# A nanobody against a bacterial helix-turn-helix domain

The target, a bacterial helix-turn-helix (HTH) domain: MSANERRAEIMRIMVARRQENMQVLASELGVSDRTIRNDIVALTAEYPLETYRGNGGGVRIAEWYHPHKNIMSQEQISVLEQLMEKADDAQKKVLDQMLREYGSNKYRPAV

The starting binder, a nanobody (VHH): QLQLVESGGGLVQPGGSLRLSCEASGFIKEILPSGWYRQAPGKQRELVAFILRTGRTYYADSVKGRFTISRDNAKNTVYLQMNSLRPEDTAIYYCATLGLDDGTDGTAKFYWGKGTPVTVSS

Predicted starting complex, target first:
């Protein structure tokens, strides 16, 4: 598993769990505690991760950080919704998935 | 130690604008992820806006389209441009920076300014 793949997996874990022990991350990913610490330092450039001490140390993600909710601008959402009106069935399926996963939490699927 | 000093707060009428500044000083080796939080009387402190080292930005839904966060790396300063201010924006605004301590153990913590009050009222 490359460093990029490992760091992407760390972020999937952190988004889901919000807080985790560094030793647990190291064990689950099959790497050393030092490797996880280095990954967390690298990830703070892109993500609001905070470390804490005690009981082997840990990582938490900022409570406001929800990457799959409202990730698109309103302009981007509007363009995708307009394209939905003219899309074929296969295109509509993919556009609906994108709006659900990355758009507004108020998005209601056509069906 | 990393120190954060906010400025630019004050009294403004609804519909007005203010620009907050947060200057970071101390042992700064890199561009720091920074943001603004606010706390109104009797309420919990909440995110307003945040900008990461890469330049990626995040906004509370209540301020999107009205507030803009930006950063001047040469001055180690982060700004919050607040337009179309409303009475519900009244709060103490805090600068926050995610700092890396010494790198010895991979520590990342939020550091906080003392806050600058903003009052929006007629």

Residues are numbered sequentially along each chain, with no antibody numbering scheme. Every structure and every effect on binding described here was computed, and none was measured.

The site ran from a target helix bearing V41, T44 and A45, through the loop at P48 and the strand from L49 to T51, to loop residues R53, W64 and Y65. At the start, binder framework residues Y37 and L47 joined F50 and Y58 of CDR2 around target W64, while binder R53 lay against target A45. In CDR3, L98 met target T44, P48 and L49, L100 met target V41, A108 and F110 hydrogen-bonded to the target strand, and D105 formed a salt bridge with target R53.

Each trial made substitutions in the template, the best design up to that point, and was judged against it.

## The helix end and the strand

Trial 1. With L52E and L98N, the predicted hold of the binder on the target loosened greatly. Binder L52 had grazed target E46 and P48, and L98 had covered target T44, P48 and L49. The variant could not be placed reliably. A carboxylate near target E46 may have been repelled, and an amide may have been a poor replacement for leucine's nonpolar surface.

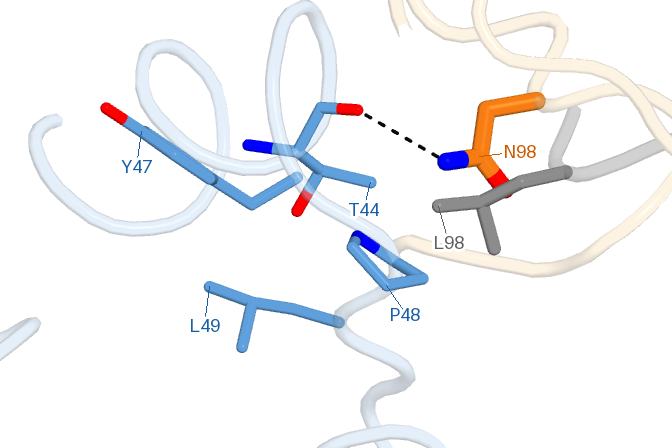
L98N beside target T44, Y47, P48 and L49, with the old side chain in gray, the new one in orange and target residues in blue. These views use one predicted model apiece and draw its polar contacts as dashes; a bond that most other predictions lack is treated as absent in the text.

Trial 2. The substitutions were L52P and T107Y, and the predicted outcome was a large improvement. Binder P52 settled against target E46, Y107 spread over target T51, Y52 and R53 where threonine had made little contact, and binder F50 gained contact with target P48. Proline may have stiffened CDR2 while tyrosine added surface, but their shares could not be separated. This variant became the template.

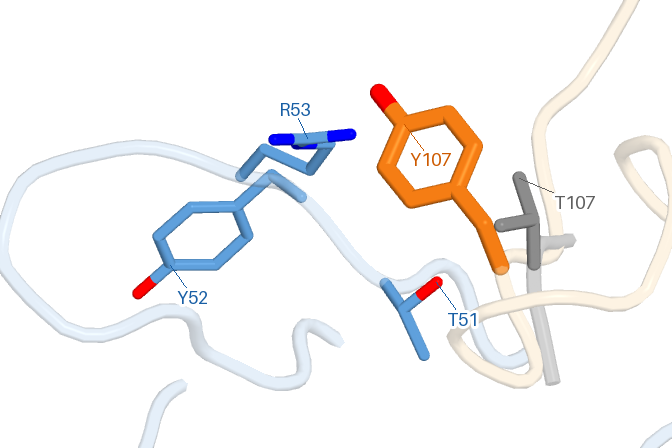
T107Y with target T51, Y52 and R53.

Trial 3. Modelled binding after L98R and D105N deteriorated sharply. In the template, binder L98 rested on target T44, while D105 only brushed target R37 and R53. No dependable arrangement emerged for the variant. Arginine may have been too long and polar for the leucine's place, and both substitutions made CDR3 less negative near a site lined with arginines.

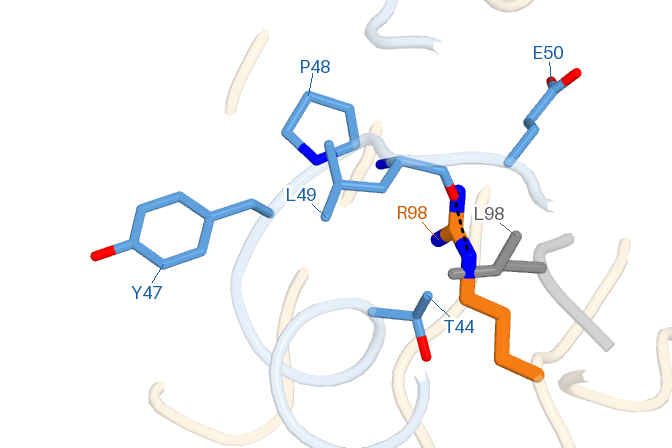
L98R with target T44 and Y47 through E50.

## Around target P48 and R37

Trial 4. For the binder carrying F50Y and G106L, the predicted association was favored over the template's. Binder Y50 kept the ring's contacts with target P48 and W64. Glycine 106 had scarcely reached target V41 and T51, whereas L106 lay against target R37, whose long side chain offers nonpolar surface. That contact may have helped, although binder L100 left target V41. Both substitutions were carried forward.

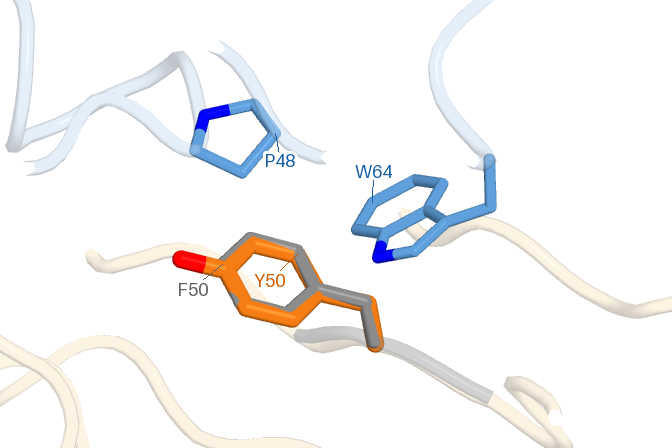
F50Y with target P48 and W64.

Trial 5. The computed affinity of the Y50F and L98I variant came out behind the template's. Binder F50 still met target P48 and W64, I98 touched target P48 as well as T44, and binder F110 also reached P48. These contacts did not explain the decline, which could have come from the missing hydroxyl or from isoleucine's branching near the backbone.

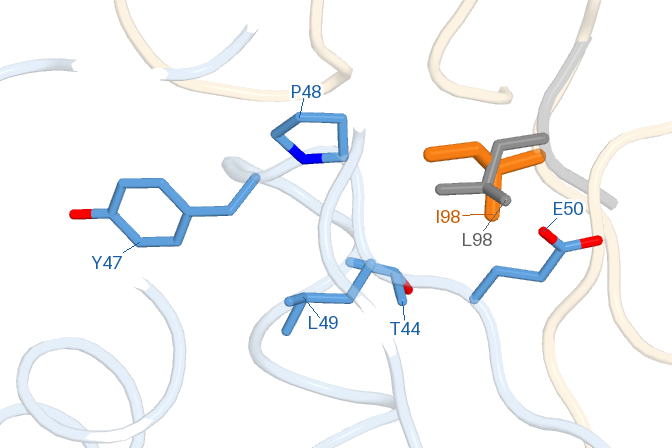
L98I with target T44 and Y47 through E50.

Trial 6. Against the target, Y107S made for a better predicted binder. Binder Y107 had hydrogen-bonded to target R37 and lain across it and target T51, Y52 and R53, while serine merely skimmed T51. The binder shifted, and its D105 gained a backbone hydrogen bond to target R37 and replaced binder D101 in a salt bridge with target R53. The large ring, for all its contacts, may have kept CDR3 from a better fit. S107 entered the template.

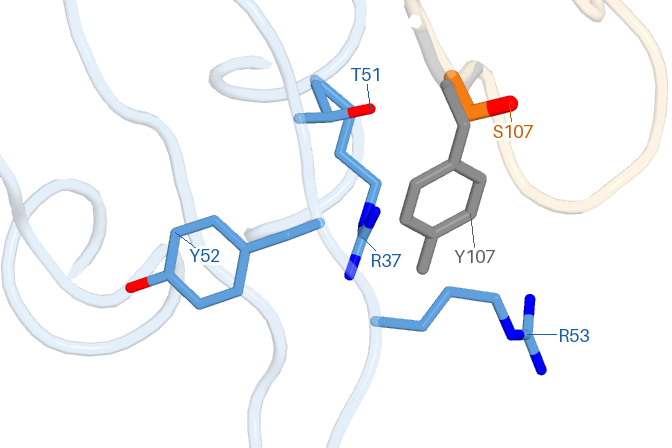
Y107S with target R37, T51, Y52 and R53.

## Target T44, E46 and E50

Trial 7. With P52L and D105P, the modelled hold on the target loosened severely. The substitutions removed both the binder proline against target E46 and the aspartate that engaged target R37 and R53, and the variant's position was uncertain. Proline has neither a charge nor a backbone NH, so it may have suited position 105 poorly, but the leucine could also have been responsible.

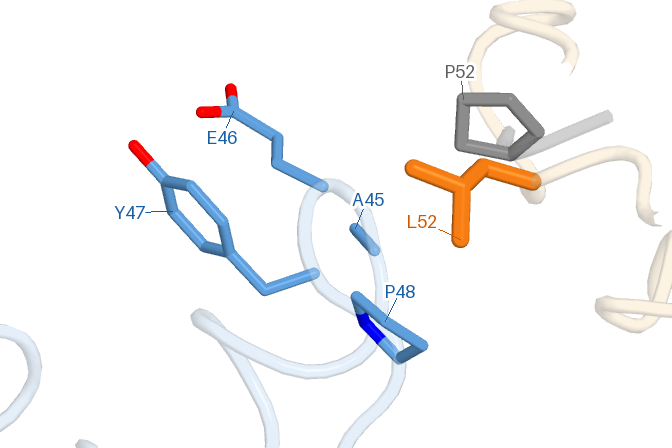
P52L with target A45, E46, Y47 and P48.

Trial 8. A single substitution, L98V, was made, and the predicted outcome was a decline. Leucine had reached target T44, but valine kept no lasting contact, presumably because it is shorter. Binder D105 also lost its backbone hydrogen bond to target R37, and a new contact between binder L106 and target N38 did not compensate.

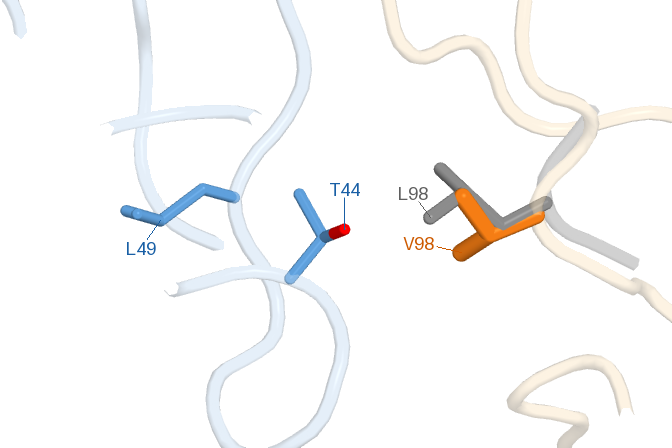
L98V with target T44 and L49.

Trial 9. Computed binding after F110N remained comparable, and the template was kept. Binder N110 lay against target E50 as phenylalanine had, preserved the backbone hydrogen bond and added a side-chain one. The aromatic ring therefore seemed dispensable beside this charged residue.

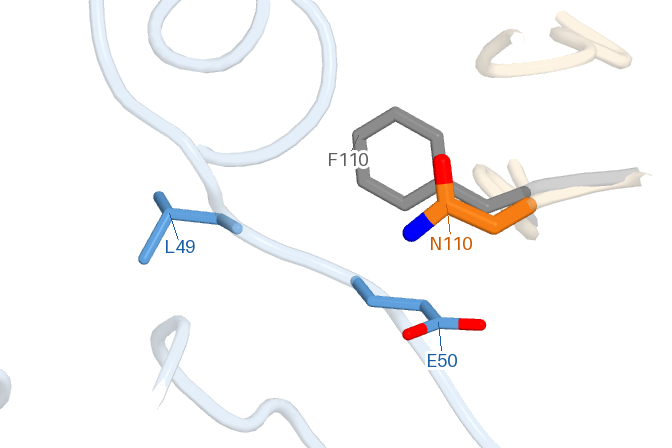
F110N with target L49 and E50.

## Backbone contacts at target T51 and A45

Trial 10. For the binder carrying P52Y and A108Q, the predicted association was strongly disfavored relative to the template's. Binder P52 had sat against target E46, and A108 had paired backbone to backbone with target T51. The variant found no convincing placement. Such pairing draws chains close, so glutamine may have lacked room, as may tyrosine at the helix end.

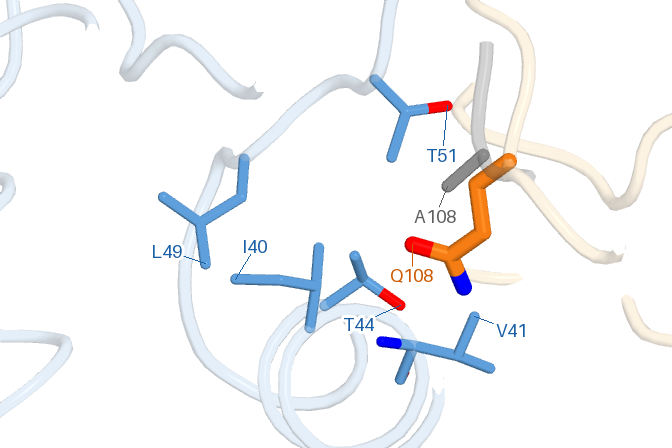
A108Q, with the variant laid onto the template's pose, near target I40, V41, T44, L49 and T51.

Trial 11. The modelled affinity of the P52T and D105A variant came out far behind. Binder T52 still touched target E46 and hydrogen-bonded to the backbone of target A45. A105 exchanged the links to target R37 and R53 for a backbone hydrogen bond to target T51. The binder moved, its Y58 bonding to the target E46 backbone and its L98 leaving target T44. The new hydrogen bonds apparently could not repay these losses.

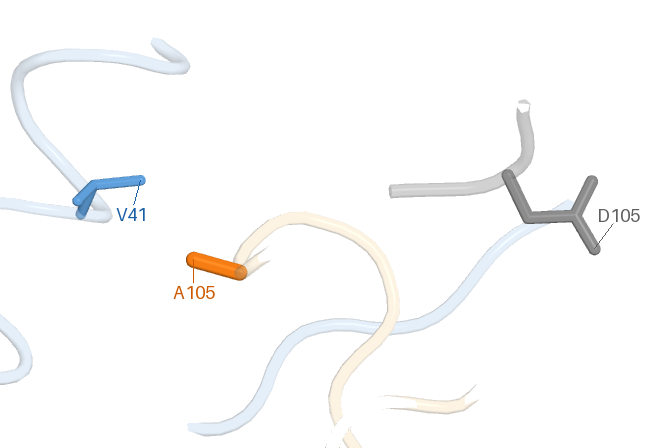
D105A near target V41, with the old binder laid onto the new pose.

## From target T44 to the W64 loop

Trial 12. P33N made for a much worse predicted binder. This CDR1 proline had only glanced against target T44, yet without it the complex could not be modelled with confidence. So small a contact did not account for the result. Proline may instead have maintained the local shape of the nanobody.

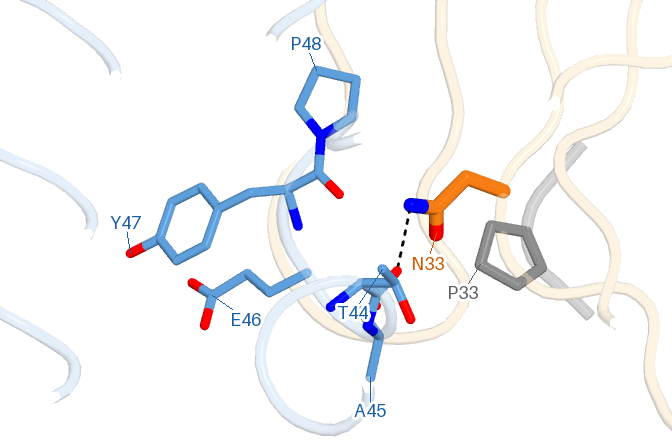
P33N with target T44 through P48.

Trial 13. With Y58I and L98H, the computed hold on the target loosened greatly. Binder I58 still met target W64 and Y65. H98 touched target T44, P48 and L49 and hydrogen-bonded to the L49 backbone. Binder D101 gained a salt bridge with target R53, but F110 lost its backbone hydrogen bond to target E50. Histidine may have disturbed the fit along the strand, or isoleucine may have matched the target's rings less well than tyrosine.

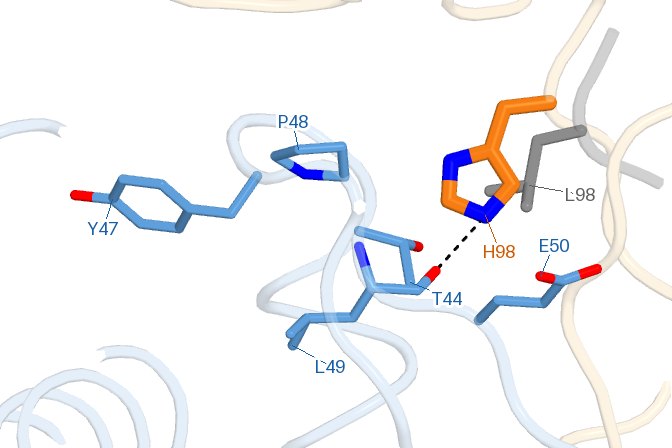
L98H with target T44 and Y47 through E50.

Trial 14. The binder received R53E and Y58H, and the predicted outcome was essentially no change. Binder E53 kept the packing and backbone pairing with target A45 despite the reversed charge, and H58 stayed against target W64 and Y65. Binder D61 gained a salt bridge with target K69, without net benefit, and the template stood.

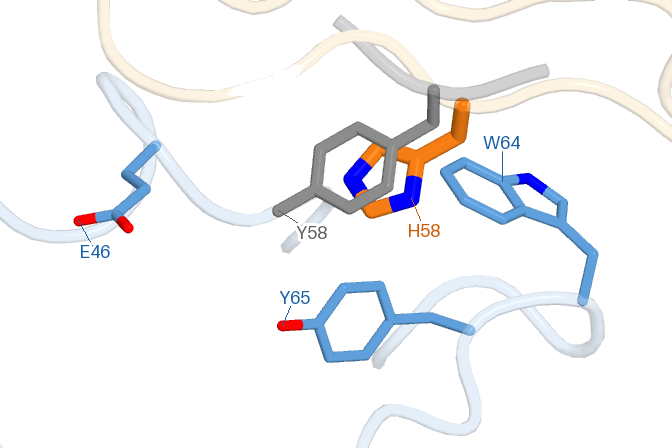
Y58H with target E46, W64 and Y65.

Trial 15. Predicted binding after Y50V deteriorated steeply. The binder's tyrosine had spanned target P48 and W64, and with valine no trustworthy placement was obtained. Since phenylalanine had made the same contacts, the likely requirement was the reach and flat face of an aromatic ring.

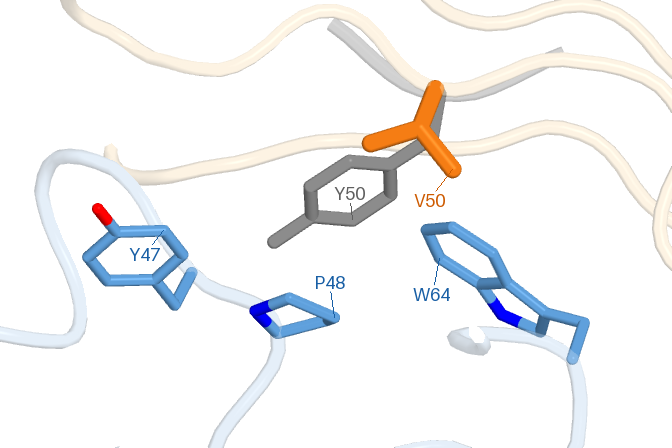
Y50V, with the variant laid onto the template's pose, near target Y47, P48 and W64.

Trial 16. For the binder carrying R53Y, the computed association was on par with that of the template, which was retained. Tyrosine lay against target A45 and paired with its backbone, just as arginine and glutamate had. A main-chain bond can survive very different side chains, which probably explained the tolerance.

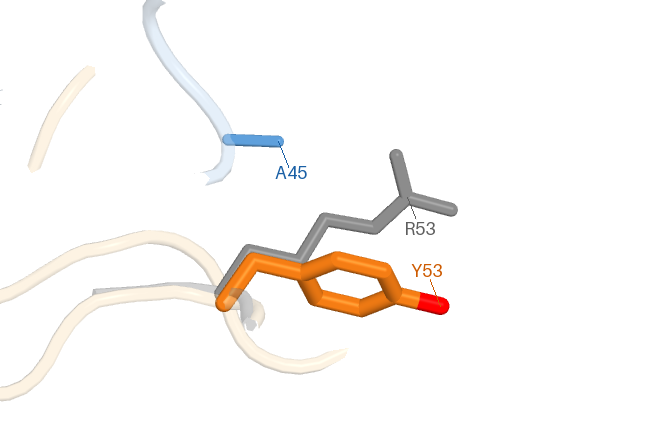
R53Y with target A45.

## The target arginines and the helix end

Trial 17. The predicted affinity of the Y58F and D105S variant came out about even, leaving the template in place. Binder F58 met target W64 and Y65 without needing a hydroxyl. S105 lost the salt bridge to target R53 and hardly reached target R37, while binder G103 gained a backbone hydrogen bond to target R34. The aspartate thus appeared replaceable, at least by serine.

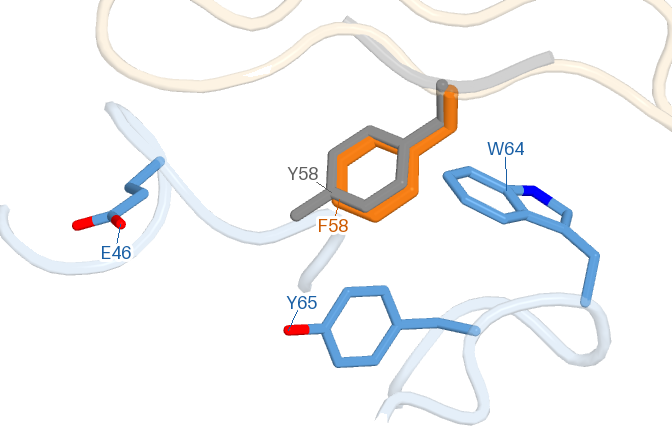
Y58F with target E46, W64 and Y65.

Trial 18. Together, S107K and A108N made for a far worse modelled binder. Where serine had made little contact, binder K107 brought a positive charge close to target R53. N108 kept the backbone pairing with target T51 and pressed against that residue, but the binder shifted and its D105 lost the bond to target R37. Charge repulsion and crowding were both plausible causes.

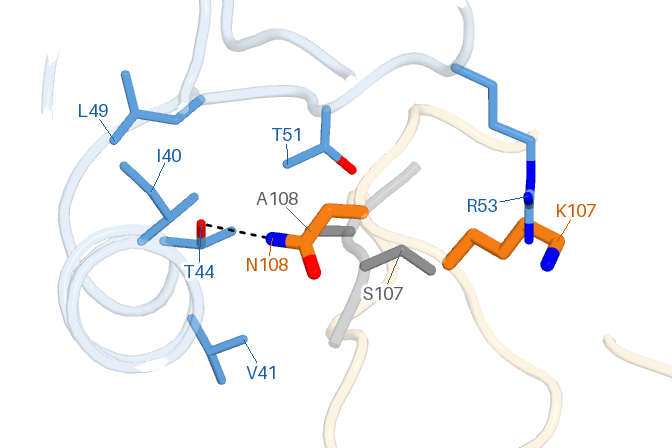
A108N and S107K with target I40, V41, T44, L49, T51 and R53.

Trial 19. With P52L and T54N, the predicted hold on the target loosened sharply. Binder L52 touched target Y47 as well as E46, but binder positions 53 and 54 both lost their backbone pairing with target A45. Binder Y50 also left target P48, and D105 lost its bond to target R37. Either substitution may have pulled CDR2 out of register with the helix end.

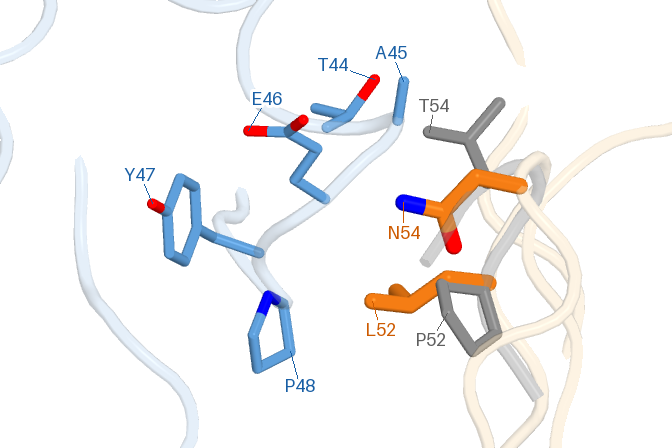
P52L and T54N with target T44 through P48.

## The interface as a whole

The best design was that of trial 6. It carried F50Y, L52P, G106L and T107S relative to the start, had a confidently modelled interface, and was predicted to bind far better than the starting nanobody.

Its sequence: QLQLVESGGGLVQPGGSLRLSCEASGFIKEILPSGWYRQAPGKQRELVAYIPRTGRTYYADSVKGRFTISRDNAKNTVYLQMNSLRPEDTAIYYCATLGLDDGTDLSAKFYWGKGTPVTVSS

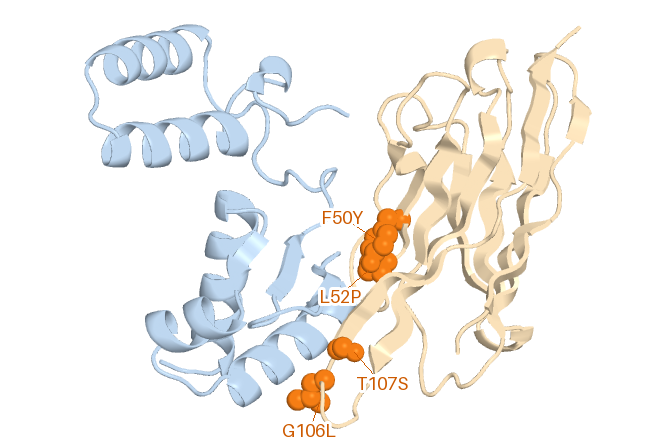
The final complex, with the target in pale blue, the binder in pale orange and side chains that differ from the start as orange spheres.

The predictions favored an aromatic ring at binder position 50 to span target P48 and W64, with tyrosine in the best design. Binder Y37 and L47 also met target W64 but were never varied, and position 58 accepted tyrosine, phenylalanine or histidine. Against target T44, leucine was preferred at binder position 98. Every replacement accompanied a decline, although only valine was tested alone.

Backbone hydrogen bonds linked binder positions 53 and 54 to target A45, and 108 and 110 to the target strand. Side chains could vary at 53 and 110, while the favored designs kept T54 and a small A108. The predictions also favored proline at binder position 33 and probably at 52, which was only ever changed alongside another residue. Near the target arginines, they favored binder L106 followed by a small, uncharged S107, with aspartate or serine at 105.

The substitutions to avoid, by these predictions, were loss of either proline, valine at 50, shorter or polar residues at 98, and probably bulk at 108 or positive charge at 107. Added contacts were a poor guide on their own, since several variants gained them and were still predicted to bind less well.